A nanobody against a ricin B lectin domain

The starting design was a nanobody of 119 residues, modelled against a ricin B lectin domain-containing protein from Actinosynnema sp. ALI-1.44. All structures and binding effects described here were inferred by computation, and none was observed in an experiment. Each chain is numbered sequentially, without an antibody numbering scheme.

Target: MADDREVVENGVRGLCLDNSNEKVGDTKQIRVQVWGCHGNDNQRWDLDRDTGEIKQGDLCLDGFSKREGGDVVLWPCNGKEHQKWWRDGKRFRNGANHELCLDADARADVGNGTRVQLYWCRGDDHANQLWFVHDLD

Starting design: QVQLQESGGGLVQAGGSLRLSCAASGTIVSEYQTGWYRQAPGKQREWVAGILPSGSTGYADFVKGRFTISRDNAKNTVFLQMNSLKPEDTAVYYCNRYDWRSSDPSSPWGKGTQVTVSS

Here is the predicted structure of the unmutated complex.
Amino acid sequence: MADDREVVENGVRGLCLDNSNEKVGDTKQIRVQVWGCHGNDNQRWDLDRDTGEIKQGDLCLDGFSKREGGDVVLWPCNGKEHQKWWRDGKRFRNGANHELCLDADARADVGNGTRVQLYWCRGDDHANQLWFVHDLD
Amino acid sequence: QVQLQESGGGLVQAGGSLRLSCAASGTIVSEYQTGWYRQAPGKQREWVAGILPSGSTGYADFVKGRFTISRDNAKNTVFLQMNSLKPEDTAVYYCNRYDWRSSDPSSPWGKGTQVTVSS
Repeated sequence: MADDREVVENGVRGLCLDNSNEKVGDTKQIRVQVWGCHGNDNQRWDLDRDTGEIKQGDLCLDGFSKREGGDVVLWPCNGKEHQKWWRDGKRFRNGANHELCLDADARADVGNGTRVQLYWCRGDDHANQLWFVHDLD
Repeated sequence: QVQLQESGGGLVQAGGSLRLSCAASGTIVSEYQTGWYRQAPGKQREWVAGILPSGSTGYADFVKGRFTISRDNAKNTVFLQMNSLKPEDTAVYYCNRYDWRSSDPSSPWGKGTQVTVSS
């Protein structure tokens, strides 16, 4: 069967939304990062455009913190608003607070392992908050 | 060709109401996220509200509780009911749809519909 999953590339080109497979400290939350685009399973996402969920298996991209600077993680899908994402141009707004966007933390150089967080939505001149959805093939 | 046409704007006093319409052709509004945006003179266009194919709705904080987005699939039209209007709501209002693959809205921006709220 063809792989219908998609890559979510950051506006800092060459970096993709990436399941690190590493837990955040002693929690069960899985850290989400950007990493060099390679298209392996941990960079391939099921994008449910009907519900706004961004998924890998039973795990959903989750803005549970609901605050600027808070981590975005993978967590079991639960149907809550902080696991729903709204497309606005090149940005993804979080459903629990629509003023917060999916953001690669640009306080240092954005590169491999840069954490993904919620941050106040900005314009097209903030590449670290811009995301391109496409197939690698 | 996808076309989205805004209508329903006008001049209204503060505290008043208006209902905007976004009539679509060349696309089916229930299959895409549709959003309302506004642009006041000298400001950037800003997101106002959205509706997903599932029917889920979302709102910017500055309009929360005052505006309601809805969809009529039979008319292929999305609406924005605007209540308790304030002078700061004065702007040209636009609708557009989003394809998650696109880096921009799936169609060109229309002319919009002017909303003017007098004090």

The nanobody sat across the target strand bearing Trp86, Arg87 and Asp88, meeting it with Gln33 of CDR1, Leu52 of CDR2 and Tyr98 of CDR3. CDR2 also met the target loop at Arg49 and Asp50, while framework Trp47 lay against the target's Asp88, Arg93 and His98. In CDR3, Trp100 nestled among the target's Leu47, Arg49, Gly52, Ile54, Arg87 and Phe92. Each mutant was compared with the baseline, the best design up to that point.

The first mutant combined S54V and S56M in CDR2. Ser54 had hydrogen-bonded to the backbone of target Asp50, and Ser56 had grazed target Lys84 and Trp86. The calculation disfavored the pair. Val54 kept the bond between backbones and Met56 reached the target's Glu81, Lys84 and Trp86, but the added contact may not have repaid the loss of the Ser54 hydroxyl bond.

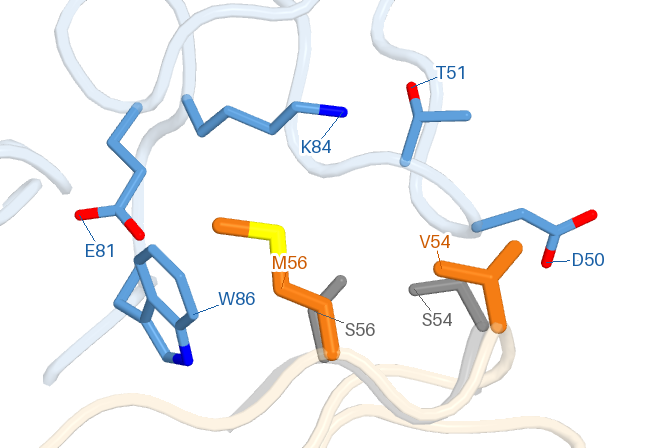
S54V and S56M near target Asp50, Thr51, Lys84 and Trp86, with old side chains gray, new ones orange and target residues blue. Each close-up shows one of several predicted models, with close polar atoms joined by dashes; some don't hold up in repeat predictions, and the text doesn't count them.

W100Y and S107A came next, altering the nestled CDR3 tryptophan and a serine with no lasting target contact. This mutant was favored and became the baseline. Tyr100 kept most of the same neighbors and hydrogen-bonded to the backbone of target Gly52 and Trp85, while Ala107 stayed clear. An aromatic ring with a polar tip plausibly suited the site, although the two changes were not separated.

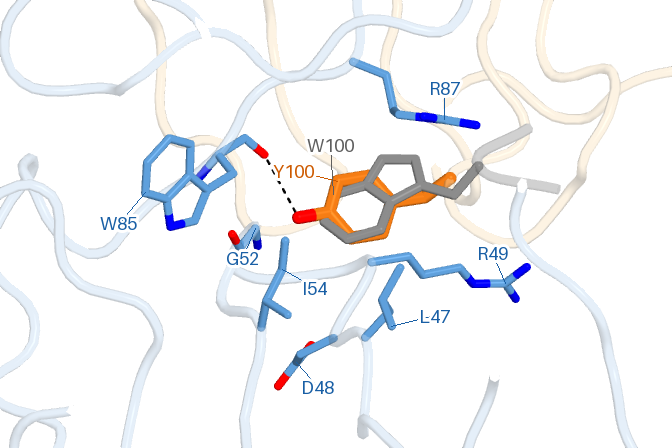
W100Y among target Leu47, Arg49, Gly52, Trp85 and Arg87.

S102A removed the hydroxyl from a CDR3 serine whose backbone bonded to target Arg87. It was disfavored. Ala102 only brushed the target's Arg87 and Val133, suggesting that serine had helped hold the loop in a bonding position.

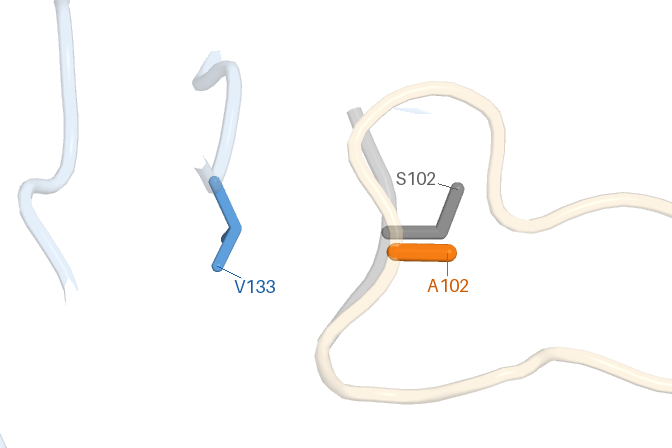
S102A beside target Val133.

The same serine was changed in S102N, together with D104N at an aspartate that lightly touched target Lys90. The calculation disfavored this mutant too. Asn102 lacked the bond to Arg87, and Asn104 remained peripheral. Polarity alone seemed insufficient to replace serine, though the lost charge may also have mattered.

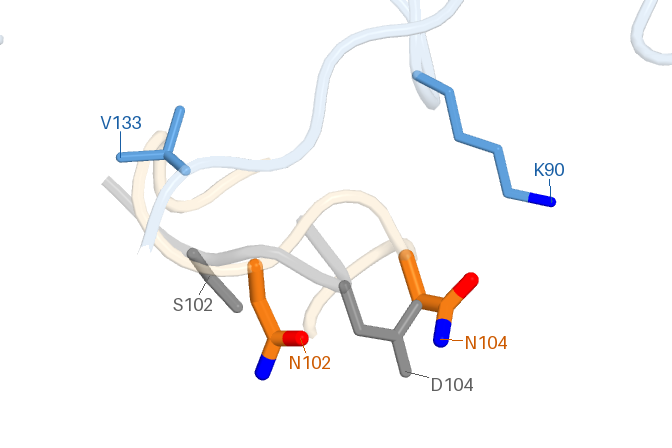
S102N and D104N with target Lys90 and Val133.

Y98A trimmed a CDR3 ring that had rested against the target's Arg87, Asp88 and Gly89. The change was favored and carried forward. Ala98 touched only Arg87, but the binder's Trp47 now met target Asp88, and Ser102 formed a backbone bond with target Val133. Removing the ring may have let its neighbors settle more comfortably.

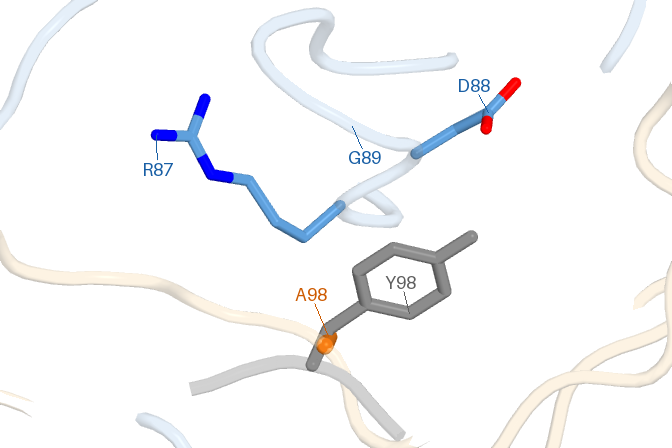
Y98A beside target Arg87, Asp88 and Gly89.

L52E was paired with D104G. Leu52 had leaned on target Trp86, and in this baseline Asp104 formed a salt bridge with target Arg49. The mutant was strongly disfavored, and no reliable binding arrangement emerged. A carboxylate against the indole ring, or a looser CDR3 without its bridge, could have been responsible.

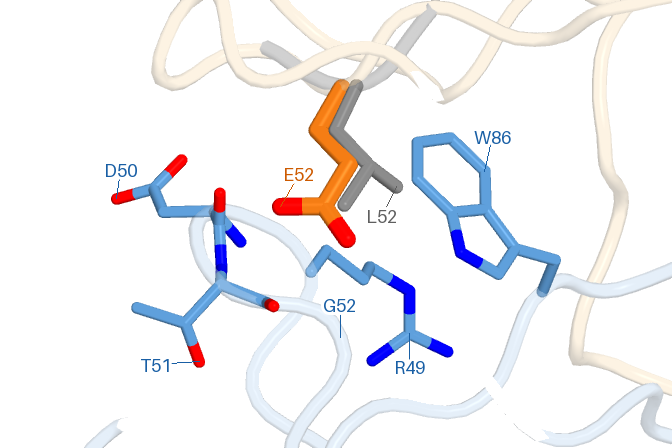
L52E near target Asp50, Thr51, Gly52 and Trp86.

Another mutant carried G58S and R101L. Gly58 in CDR2 had skimmed target Trp86 and His98, while Arg101 in CDR3 formed salt bridges with target Glu6 and Asp135. The calculation was essentially indifferent, and the baseline stayed. Ser58 hydrogen-bonded to His98, and Leu101 lay along the target's Val133, His134 and Asp135. Either the bridges contributed little or the new contacts offset their loss.

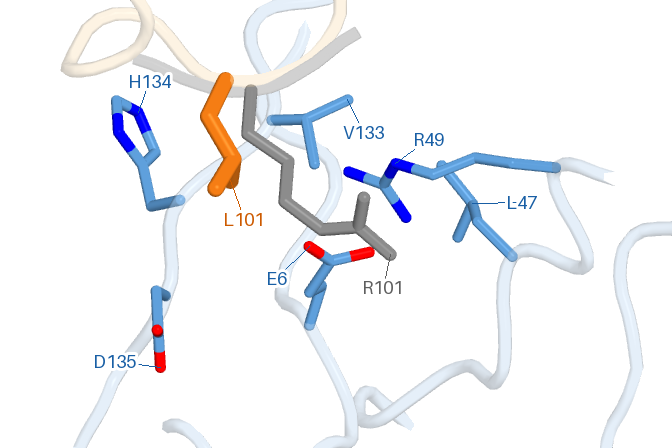
R101L near target Glu6, Val133, His134 and Asp135.

I51L and G58H changed two CDR2 residues that had only grazed target Trp86, with Gly58 also near target His98. Together they were strongly disfavored. Leu51 remained marginal and His58 bonded to His98, but the binder's Trp47 lost its contact with target Asp88, and Asp61 its backbone bond to target Glu99. The larger residue at 58 may have displaced this flank, or Leu51 may have disturbed CDR2 from within.

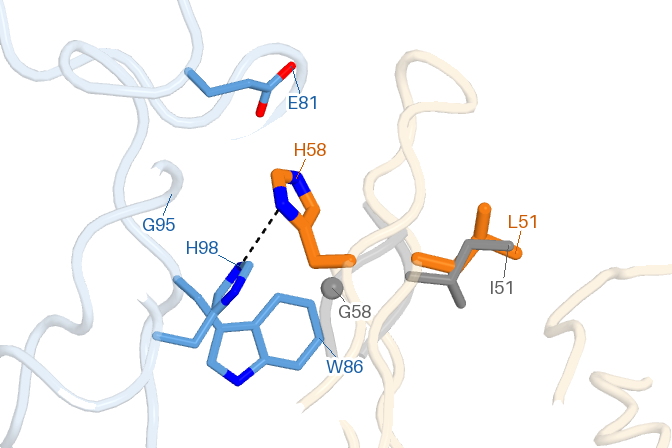
G58H and I51L near target Trp86, Gly95 and His98.

L52H was then combined with Y100W. Leu52 had rested on target Trp86, and Tyr100 now lay against target Arg49 and Arg87. The calculation favored this mutant, which became the baseline. His52 touched the target's Thr51, Gly52 and Trp86 and hydrogen-bonded to the backbone of Trp85. Trp100 filled the pocket lined by target Leu47, Ile54 and Phe92. A polar ring at 52 and a broader ring at 100 may have complemented each other, but neither could take sole credit.

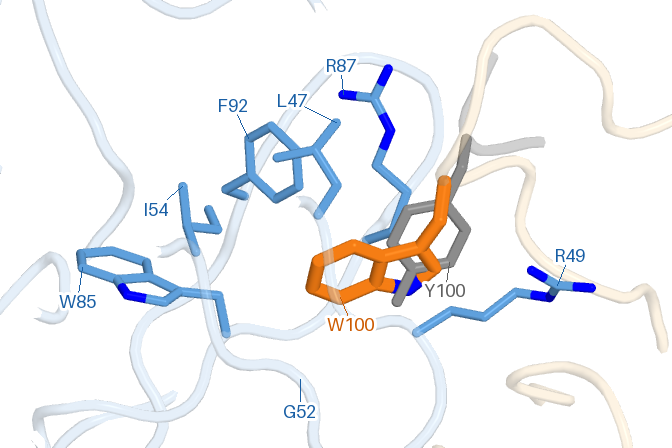
Y100W among target Leu47, Arg49, Ile54, Trp85, Arg87 and Phe92.

Q33L and H52L placed leucines at two positions beside target Trp86. Gln33 had bonded to the backbone of target Arg87, and His52 to that of Trp85. The result was strongly disfavored. Both leucines still touched Trp86, but neither side chain could form a hydrogen bond. Since earlier baselines had accommodated Leu52, the loss of the glutamine was a plausible cause, though not an isolated one.

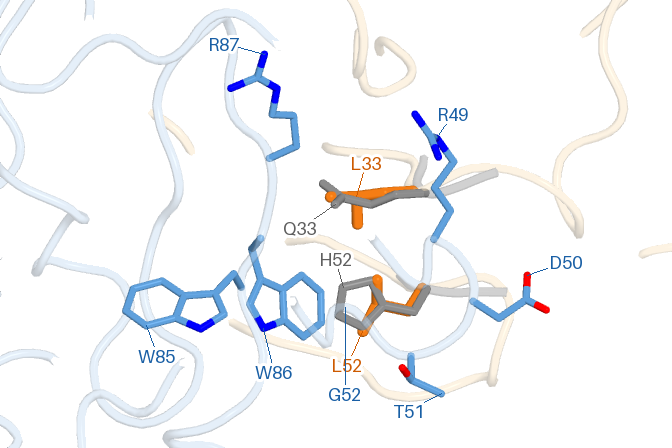
H52L and Q33L around target Trp85, Trp86 and Arg87.

P53D and D99S followed. Pro53 in CDR2 had lain against target Arg49 and Asp50, and Asp99 in CDR3 bonded through its backbone to target Arg87. The calculation strongly disfavored them. Ser99 preserved that bond, whereas Asp53 brought a negative charge close to Asp50. Repulsion and the loss of proline's rigidity were likely contributors.

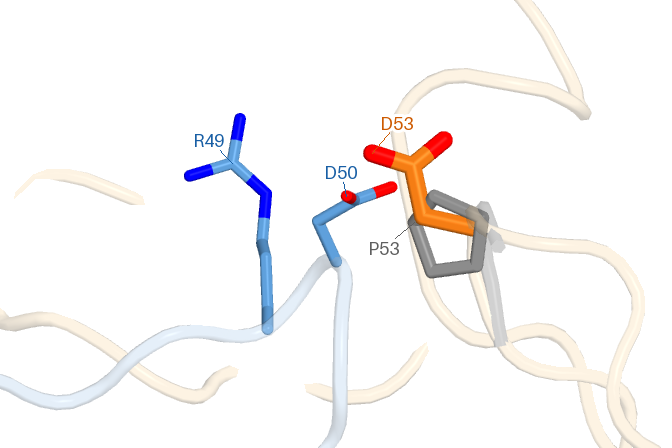
P53D beside target Arg49 and Asp50.

H52F and A98Y replaced the histidine bonded to target Trp85 and the alanine touching target Arg87. This mutant was also strongly disfavored. Phe52 lay against the target's Asp50 to Gly52 and Trp86 without the hydrogen bond. Tyr98 regained its old contacts while the binder's Trp47 lost target Asp88, consistent with the earlier inference that a ring at 98 crowded its neighbors.

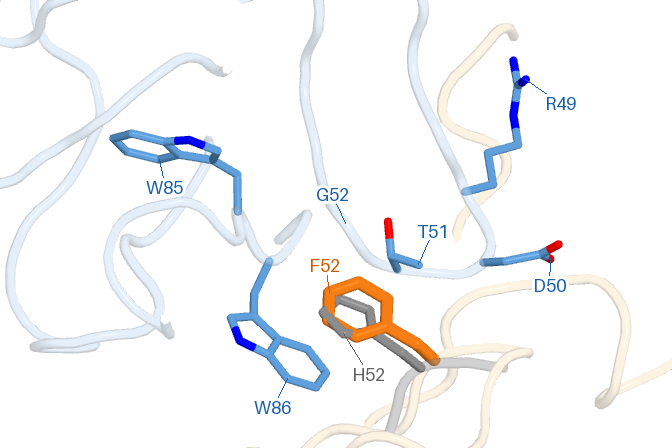
H52F near target Asp50, Thr51, Gly52, Trp85 and Trp86.

G58Y and W100K altered the glycine near target Trp86 and His98 and the tryptophan in the pocket. The pair was strongly disfavored, and the nanobody shifted on the target. Tyr58 met the target's Trp86, Gly95 and His98, but Lys100 made only a backbone bond to Arg49. A positive, flexible chain probably suited neither the hydrophobic lining nor the flanking arginines, and bulk at 58 may have added strain.

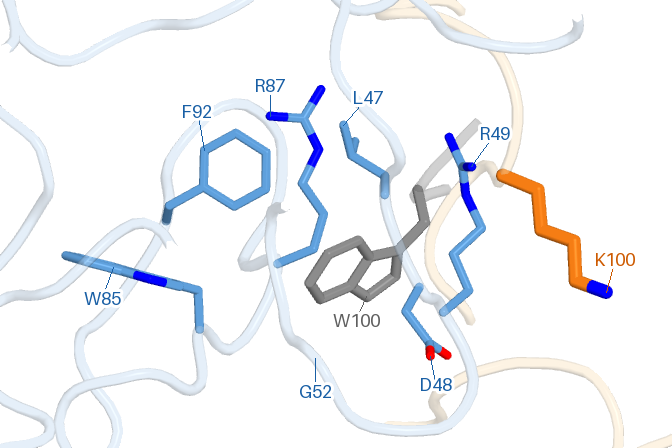
W100K near target Leu47, Arg49, Trp85, Arg87 and Phe92.

G50R put a long side chain on a CDR2 glycine that had made slight contact with target Trp86. The calculation strongly disfavored it and could not place the nanobody with confidence. There was probably no room for arginine, whose charge would also have approached target Arg87 and Arg93.

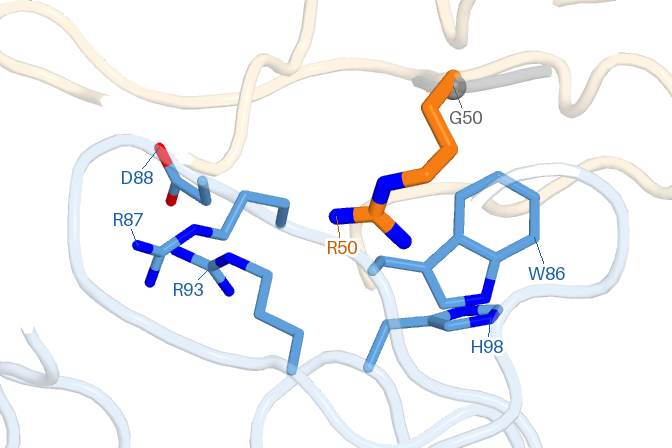
G50R laid onto the baseline's pose, with target Trp86, Arg87, Asp88, Arg93 and His98.

H52F was tried again, now with S102A. His52 had bonded to target Trp85, and in this baseline Ser102 bonded to target Glu6 and Asp135 and touched Val133 and His134. The mutant was disfavored. Phe52 spread over the target's Asp50 to Gly52, Lys84 and Trp86, while Ala102 had no persistent contact. Because S102A had been disfavored alone, it could have explained much of the decline.

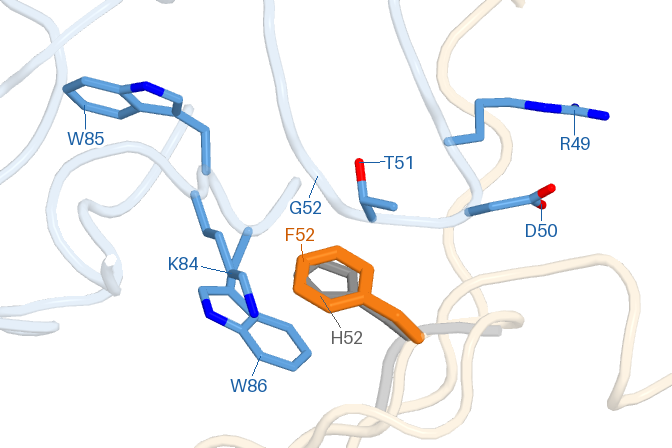
H52F with target Asp50, Thr51, Lys84, Trp85 and Trp86.

H52N changed only the histidine that lay against target Thr51, Gly52 and Trp86 and bonded to Trp85. It was neither favored nor disfavored, and the baseline was retained. Asn52 kept just the Trp86 contact, and the binder's Ser56 lost its hold on target Lys84 and Trp86. The contacts did not explain this tolerance, but histidine's backbone-directed bond appeared dispensable.

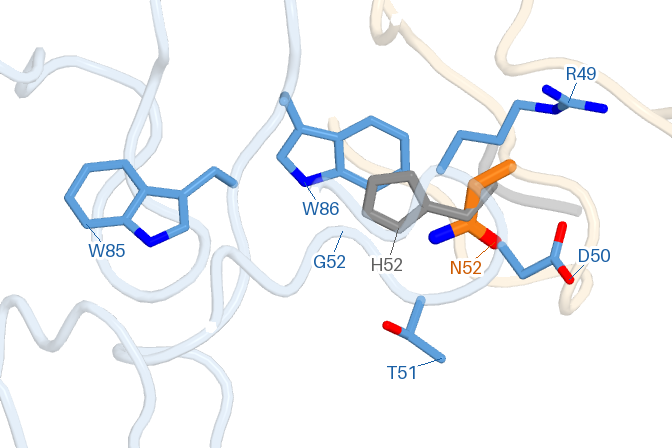
H52N near target Thr51, Gly52, Trp85 and Trp86.

G50E was combined with R101P. Gly50 had grazed target Trp86, and Arg101 now formed salt bridges with target Asp4, Glu6 and Asp46. The calculation strongly disfavored the mutant and gave no dependable complex. The failure of both charges at 50 suggested a shortage of space, although proline could also have distorted CDR3.

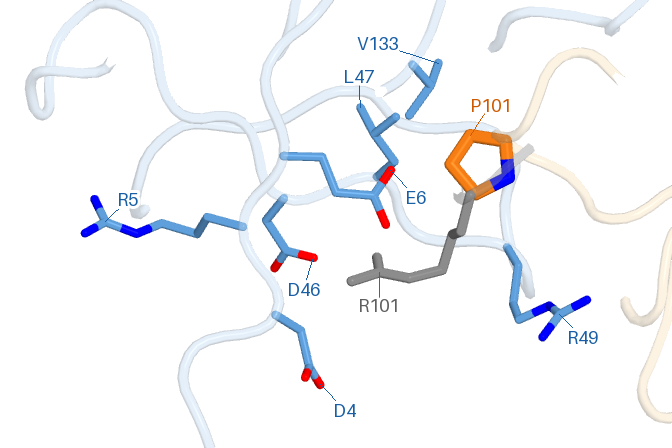
R101P near target Asp4, Glu6, Asp46 and Arg49.

D99T and D104P changed two CDR3 aspartates, one bonded through its backbone to target Arg87 and the other just touching target Arg49. They were strongly disfavored. Thr99 lost the bond, Pro104 made no lasting contact, and the binder's Ser102 no longer rested on target Val133 and His134. A branched residue and a proline may have reshaped the loop.

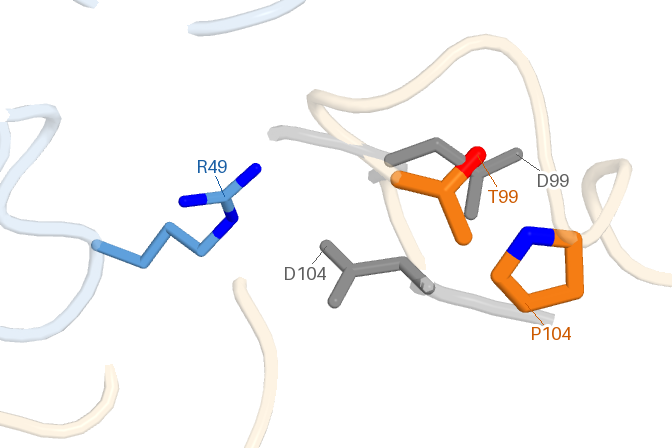
D99T and D104P with target Arg49.

The best design overall was the baseline established by L52H and Y100W. It differed from the start by L52H, Y98A and S107A, with tryptophan restored at 100. The calculation strongly favored it over the starting design and modelled its interface with confidence.

Best design: QVQLQESGGGLVQAGGSLRLSCAASGTIVSEYQTGWYRQAPGKQREWVAGIHPSGSTGYADFVKGRFTISRDNAKNTVFLQMNSLKPEDTAVYYCNRADWRSSDPSAPWGKGTQVTVSS

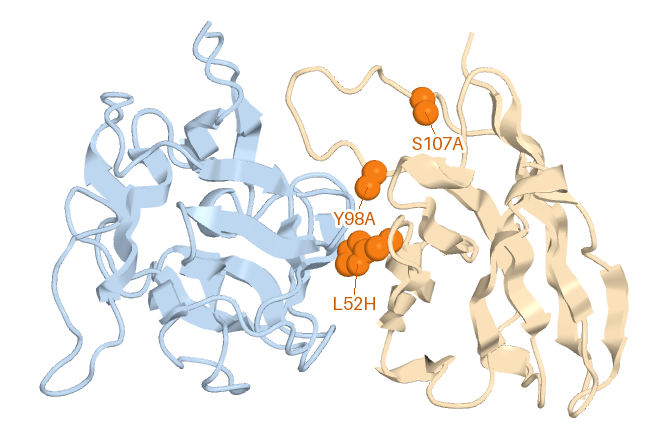
The whole final complex, with the target pale blue, the binder pale orange and the side chains that differ from the start as orange spheres.

For this target, the predictions favored an aromatic residue at binder position 100, tryptophan or tyrosine, in the pocket between target Arg49 and Arg87. Around the target strand from Trp85 to Asp88, they favored glutamine at binder position 33, a neutral polar histidine or asparagine at 52, alanine over tyrosine at 98, and glycine at 50. The best design also kept Pro53 and Ser54 against the target's Asp50 loop, Trp47 against target Arg93 and His98, and Ser102 near target Glu6 and Val133. Its Arg101 faced an acidic patch, although leucine was tolerated there alongside Ser58.

The predictions argued against a large side chain at binder position 50 and against removing the hydroxyl at 102. Less certainly, because these changes came in pairs, they argued against bulk at 58, acids at 52 or 53, lysine at 100, replacement of Asp99, and proline at 101 or 104. Additional contact alone did not reliably improve predicted binding.